# Editing a nanobody against a Pseudoalteromonas DUF1266 protein

The starting design was a 122-residue nanobody whose three binding loops, CDR1 to CDR3, lay against a largely helical surface of a DUF1266 domain-containing protein from Pseudoalteromonas. Every structure and binding outcome described here was computed, not measured.

Target sequence: MHNQSEVPCVVADDATLSSEQKLWLISLSGHLSMQNGYSLNTLKHHNKNYTDESVANGNLSILGNAYGVTTKEELIETLNVFYNTSNSQVFMSCMAELTRNDLLARYYIENKSTAYQNTPIGIMSDWAGIHKFSLARCGIRAFDIGRYAFLCRCGVSVNFLTEEEAWHYLKPIGKLAQTLFISWQEYATSYVVGRCIWQKITTQETYSEPNPDFNFSHDLFEKINDTAATLQSILADDEHPWCQLDWEMDF

Starting binder sequence: QVQLVESGGGMVQPGGSLRLSCAASGFLFEYINMSWVRRAPGKGPEWVSTIYANDGATYYADSVKGRFTISRDNAKNTLYLQMNSLKPEDTALYYCARVNNAGFFGRRYTHWGQGTQVTVSS

Numbering is sequential along each chain rather than by an antibody scheme, and residues belong to the binder unless labelled as the target's.

CDR1 ran along target L60 to T70, with Y31 and N33 hydrogen-bonded to the backbone of target N65. In CDR3, R98 formed a salt bridge with target E74. F104 sat among target N87, M124, I140, F143, I197, W198 and I201, while F105 covered target V90, P120, I121 and M124. Each round edited the baseline, meaning the best design up to that point.

## Round 1: L28T and Y109F

The L28T and Y109F changes were predicted to help binding. In CDR1, threonine kept leucine's contact with target T70 while presenting less greasy surface, which may suit that polar neighbour. Position 109 in CDR3 had no stable target contact before or after. The contacts did not explain the gain or assign it to either edit. Both entered the baseline.

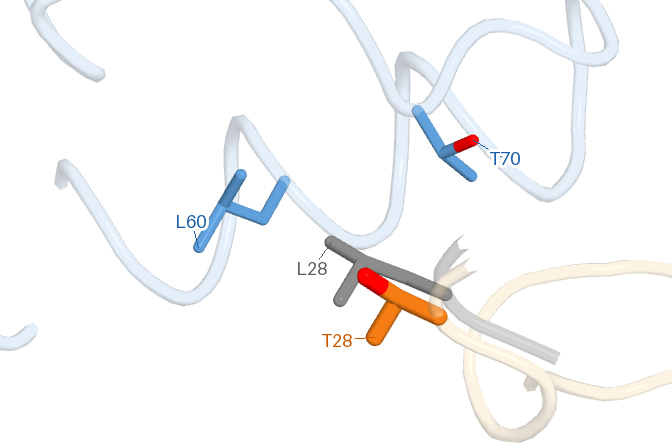
L28T beside target L60 and T70, with the old side chain gray, the new one orange and target residues blue. Dashes in these pictures mark polar contacts in a single prediction; only those that persist from model to model count as bonds in the text.

## Round 2: N54D and N100P

The N54D and N100P mutant was expected to bind far less avidly than the baseline. N54 in CDR2 had rested on target N65, and N100 in CDR3 on target Y67, but the mutant could not be placed reliably. Proline may have distorted CDR3, or the new charge may have been poorly accommodated. Neither edit was kept.

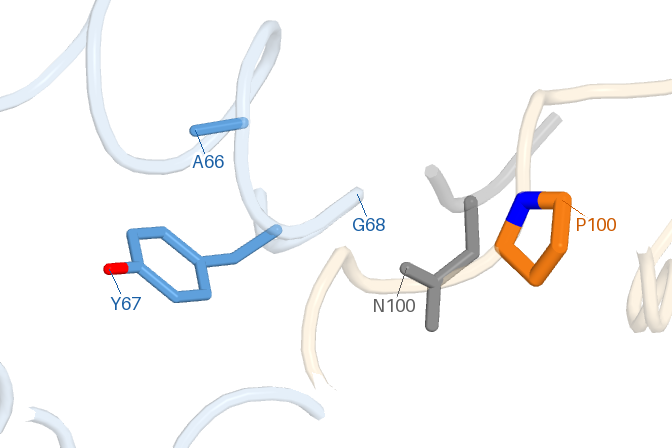
N100P with target A66, Y67 and G68.

## Round 3: Y59H

The Y59H variant's predicted affinity seemed about the same as the baseline's. This CDR2 tyrosine had leaned on target T206, whereas the smaller histidine only grazed it, suggesting that the contact contributed little. Y59 stayed.

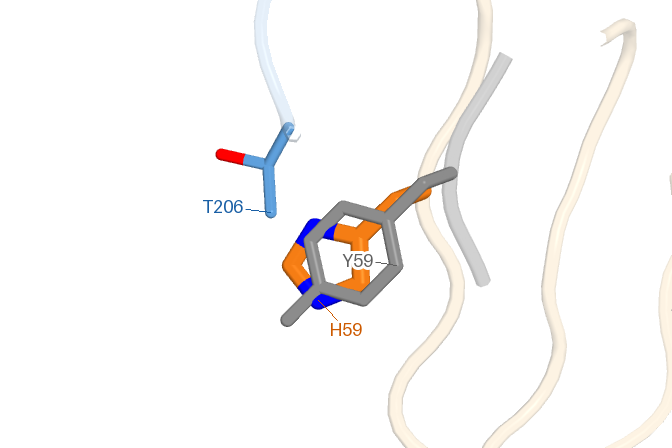
Y59H beside target T206.

## Round 4: N33H and N101P

Once N33H and N101P were introduced, the modelled interaction strengthened. H33 in CDR1 preserved the hydrogen bond to the backbone of target N65 and also pressed against that residue. In CDR3, P101 traded a backbone hydrogen bond to target W198 for contact with target A66.

Framework W47 reached target E209, while N54 and N100 loosened their contacts and A102 lost its backbone bond to target A66. Histidine's broader surface or proline's stiffening of the loop may have outweighed these losses. Both edits were carried forward.

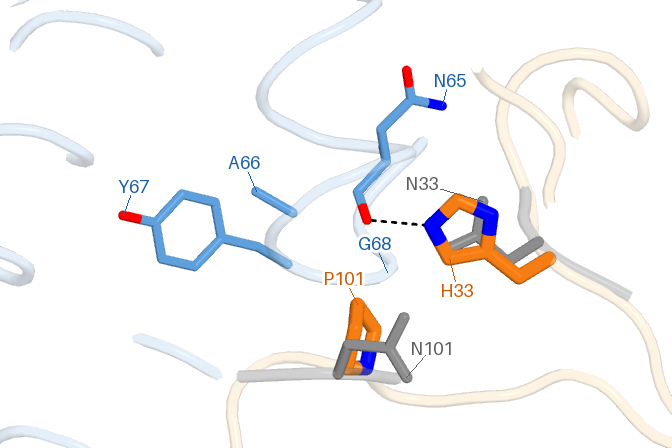
N101P and N33H with target N65, A66, Y67 and G68.

## Round 5: Y52R

When Y52R was introduced into the baseline, predicted binding improved. The CDR2 tyrosine had hardly reached target T206, whereas arginine lay against target F216, an aromatic partner suited to its long, cationic side chain. The binder shifted, moving W47 from target E209 to target P212 and bringing T50 and V99 onto target F214. Engagement of this target loop probably accounted for the gain, and R52 was adopted.

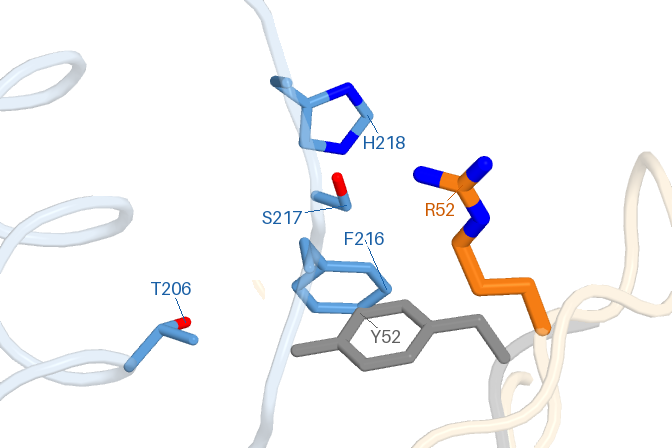
Y52R with target T206, F216, S217 and H218.

## Round 6: Y31I and F105Y

Y31I and F105Y brought a large predicted loss in binding. I31 in CDR1 kept its backbone bonds to target N65 but left target L60 and S61 for target G64 and T70. Y105 retained target V90 and I121 but lost target P120 and M124, perhaps because its hydroxyl suited that nonpolar patch poorly. The binder moved, detaching W47, T50 and V99 from target P212 and F214. Both edits were dropped.

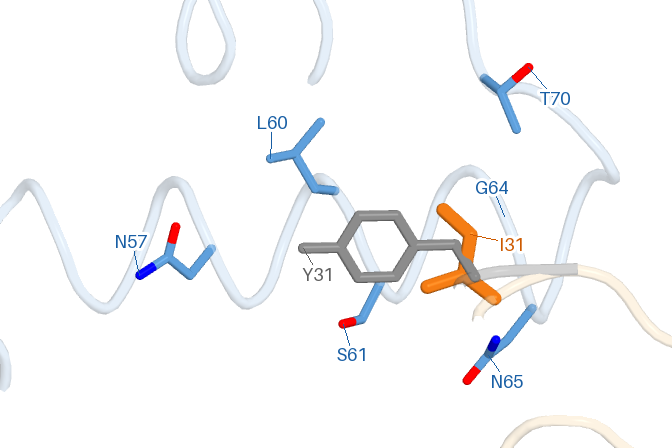
Y31I with target L60, S61, G64, N65 and T70.

## Round 7: Y31I and F105G

The Y31I and F105G changes were predicted to hurt binding severely. I31 behaved as before, and glycine, lacking a side chain, gave up the whole patch that F105 had covered. The binder again shifted, losing contacts with target P212 and F214. I31 was a suspect in both rounds but was never tested alone. The baseline stood.

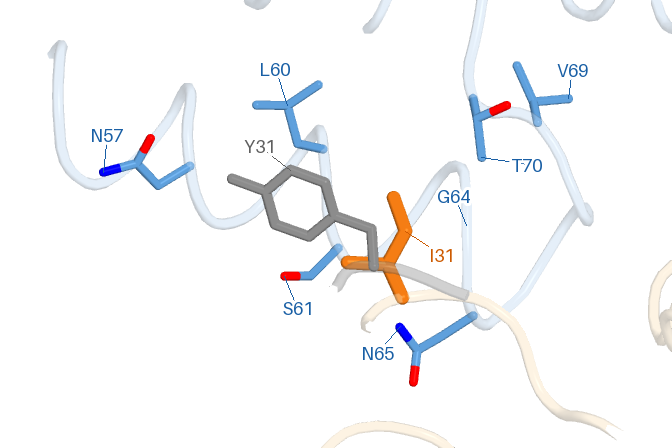
Y31I among target L60, S61, G64, N65, V69 and T70.

## Round 8: Y31H and R52Q

The Y31H and R52Q mutant was expected to bind less avidly than the baseline. H31 held target L60 and the bonds to target N65 but lost target S61. Shorter, neutral Q52 made no lasting contact in place of arginine's with target F216. Either reduction in reach could have been responsible, and neither edit was retained.

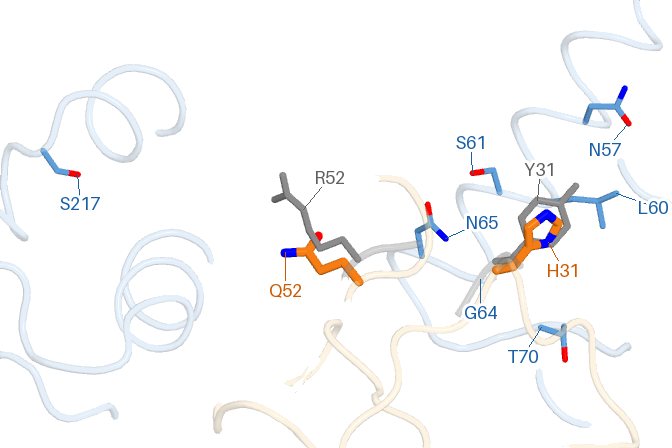
Y31H and R52Q with target L60, S61, N65 and S217.

## Round 9: I32M and R108G

The computed affinity of the I32M and R108G variant appeared far lower than the baseline's. M32 in CDR1 touched target G64, G68 and T70, just as isoleucine had. In CDR3, R108 had formed a salt bridge with target E205, bonded through its backbone to target D213, and lain against target D213 and F214. Glycine lost all of this and the binder shifted, making R108G the likelier cause. Both edits were discarded.

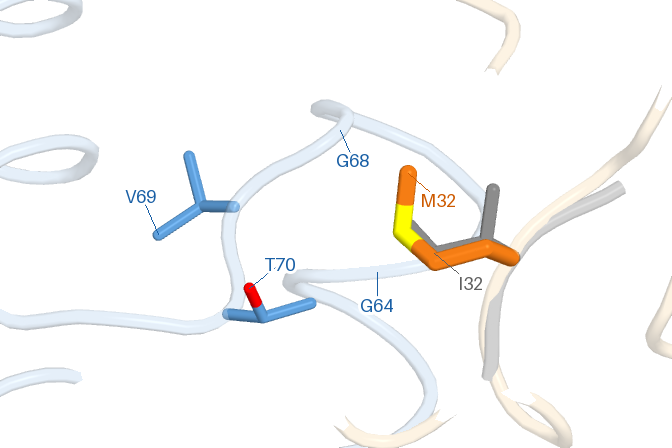
I32M with target G64, G68, V69 and T70.

## Round 10: A53G and R108I

Once A53G and R108I were introduced, the modelled interaction weakened sharply. Position 53 in CDR2 only brushed target N65 in either form. I108 made none of arginine's contacts, and W47, T50 and V99 came off the target loop. Hydrophobic bulk apparently could not replace a long, positive side chain beside acidic residues, although A53G may have contributed. The baseline was unchanged.

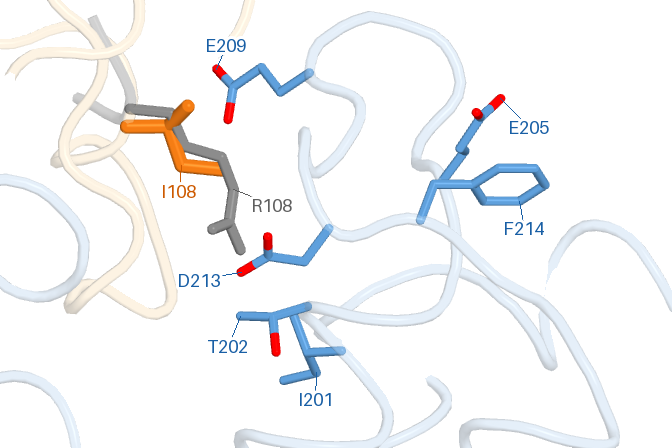
R108I with target E205, E209, D213 and F214.

## Round 11: F27A and R52K

When F27A and R52K were introduced, predicted binding declined steeply. A27 in CDR1 settled against target T70, which phenylalanine had only skimmed, but K52 lost target F216. The shifted binder also lost the W47 and T50 contacts with the target loop and a Y31 bond to target N65. Charge alone seemed unable to replace arginine's flat guanidinium group, though removing F27 may also have unsettled CDR1. Neither edit was kept.

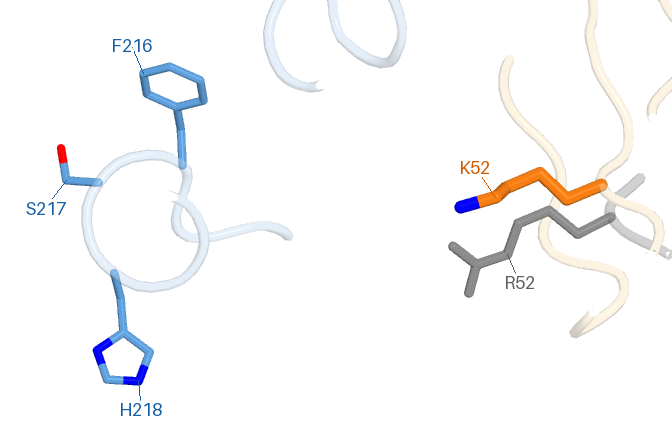
R52K with target F216, S217 and H218.

## Round 12: P101K and F105Y

The predicted consequence of P101K and F105Y was a loss in binding. In the baseline, P101 touched target A66 and F214 and had regained the backbone bond to target W198. Lysine kept that bond but exchanged the packing for a backbone bond to target A66. Y105 again lost target P120 and M124, and the binder shifted, loosening its hold on the target loop. Either edit could have been the cause, and both were set aside.

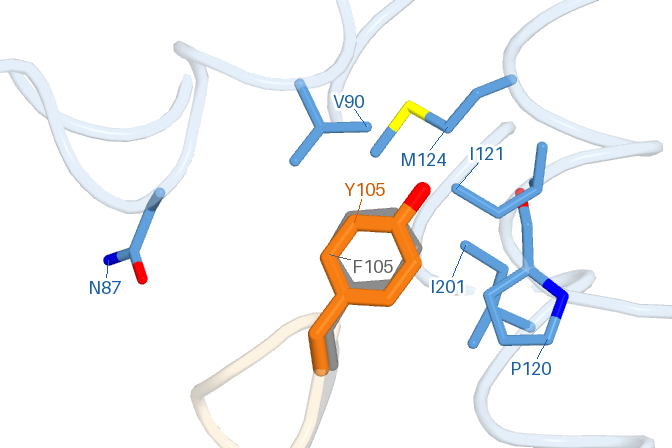
F105Y with target V90, P120, I121 and M124.

## Round 13: P101M

The P101M change was predicted to hurt binding. Methionine kept contact with target A66 and W198 and added a backbone bond to the former. However, it lost target F214, and W47 left target P212. Proline's compact, rigid ring thus seemed worth more than an extra hydrogen bond, and P101 stayed.

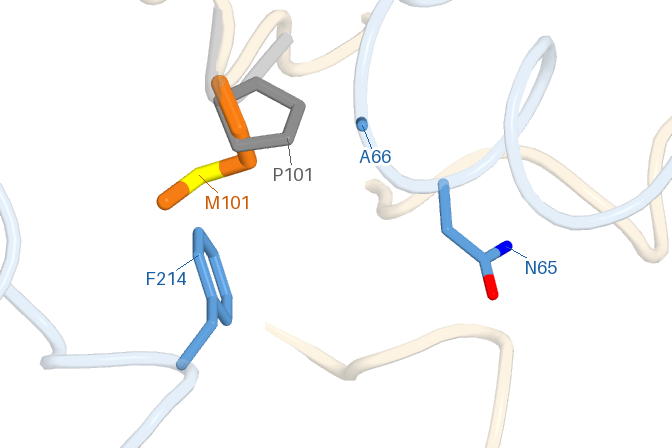
P101M with target N65, A66 and F214.

## Round 14: G106E

The G106E mutant was expected to bind about as well as the baseline. This CDR3 glycine had only skirted target D213, and glutamate found no stable partner. T50 lost target F214 without evident cost. Position 106 appeared peripheral, and glycine was retained.

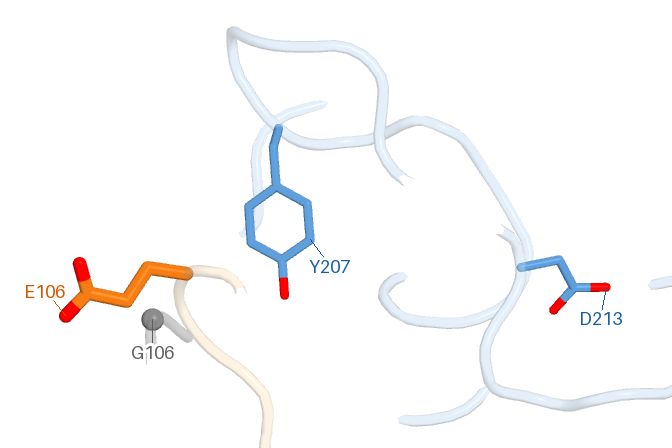
G106E with target Y207 and D213.

## Round 15: A53L and A102E

The A53L and A102E variant's predicted affinity was far lower than the baseline's, and no reliable binding position emerged. A53 had been at the fringe of target N65. A102 in CDR3 had nestled against target Y67, with its backbone bonded to target R147 and W198. Glutamate may have been too large or too polar for that spot despite the nearby arginine, but crowding by leucine could not be excluded. Both edits were dropped.

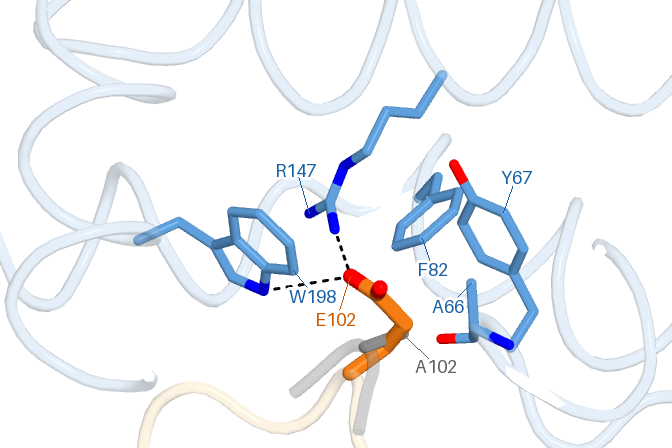
A102E with target Y67, F82, R147 and W198.

## Round 16: N54G and N100S

Once N54G and N100S were introduced, the computed interaction weakened greatly. G54 lost a marginal contact with target N65. S100 gained a hydrogen bond to the backbone of target Y67, where asparagine had made only glancing contact, while T50 and V99 lost target F214. These changes did not readily explain so large a loss; either asparagine may have supported its loop's shape. Neither edit was adopted.

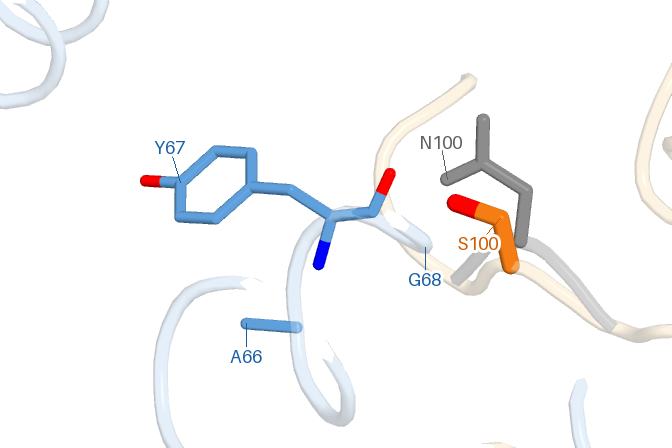
N100S with target A66, Y67 and G68.

## The resulting design

The best design was that of round 5, carrying L28T, N33H, Y52R, N101P and Y109F. It was predicted to bind far better than the start, with moderate confidence in the modelled interface.

Final binder sequence: QVQLVESGGGMVQPGGSLRLSCAASGFTFEYIHMSWVRRAPGKGPEWVSTIRANDGATYYADSVKGRFTISRDNAKNTLYLQMNSLKPEDTALYYCARVNPAGFFGRRFTHWGQGTQVTVSS

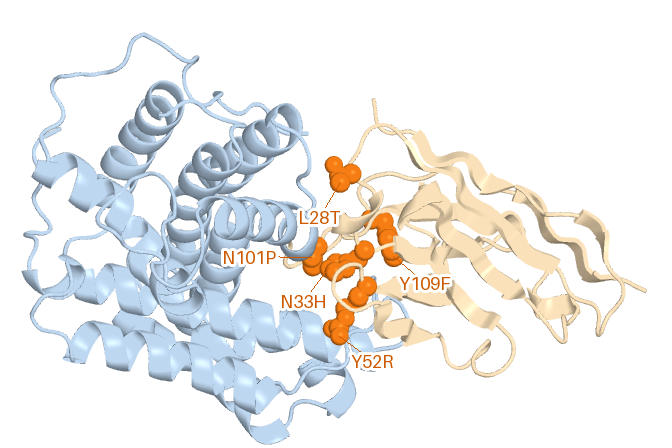
The final complex, with the target pale blue, the binder pale orange and side chains that differ from the start as orange spheres.

## What the predictions favored

The predictions favored phenylalanines at 104 and 105 on the target's hydrophobic surface, a small A102 beside them, and R98 paired with target E74, although F104 and R98 were never varied. In CDR1, aromatic Y31, nonpolar I32 and hydrogen-bonding H33 covered the region around target N65.

They also favored a hold on the target loop from P212 to F216. This came from arginine at 52, proline at 101 and arginine at 108, which also paired with target E205, supported by W47, T50 and V99. Single edits backed R52 and P101 directly, while positions 59 and 106 tolerated the substitutions tried.

The changes to avoid, inferred mostly from paired edits, were replacing R52 or R108, shrinking Y31, adding a hydroxyl to F105 or removing its ring, placing a long flexible chain at 101 or glutamate at 102, and replacing N54 and N100 together.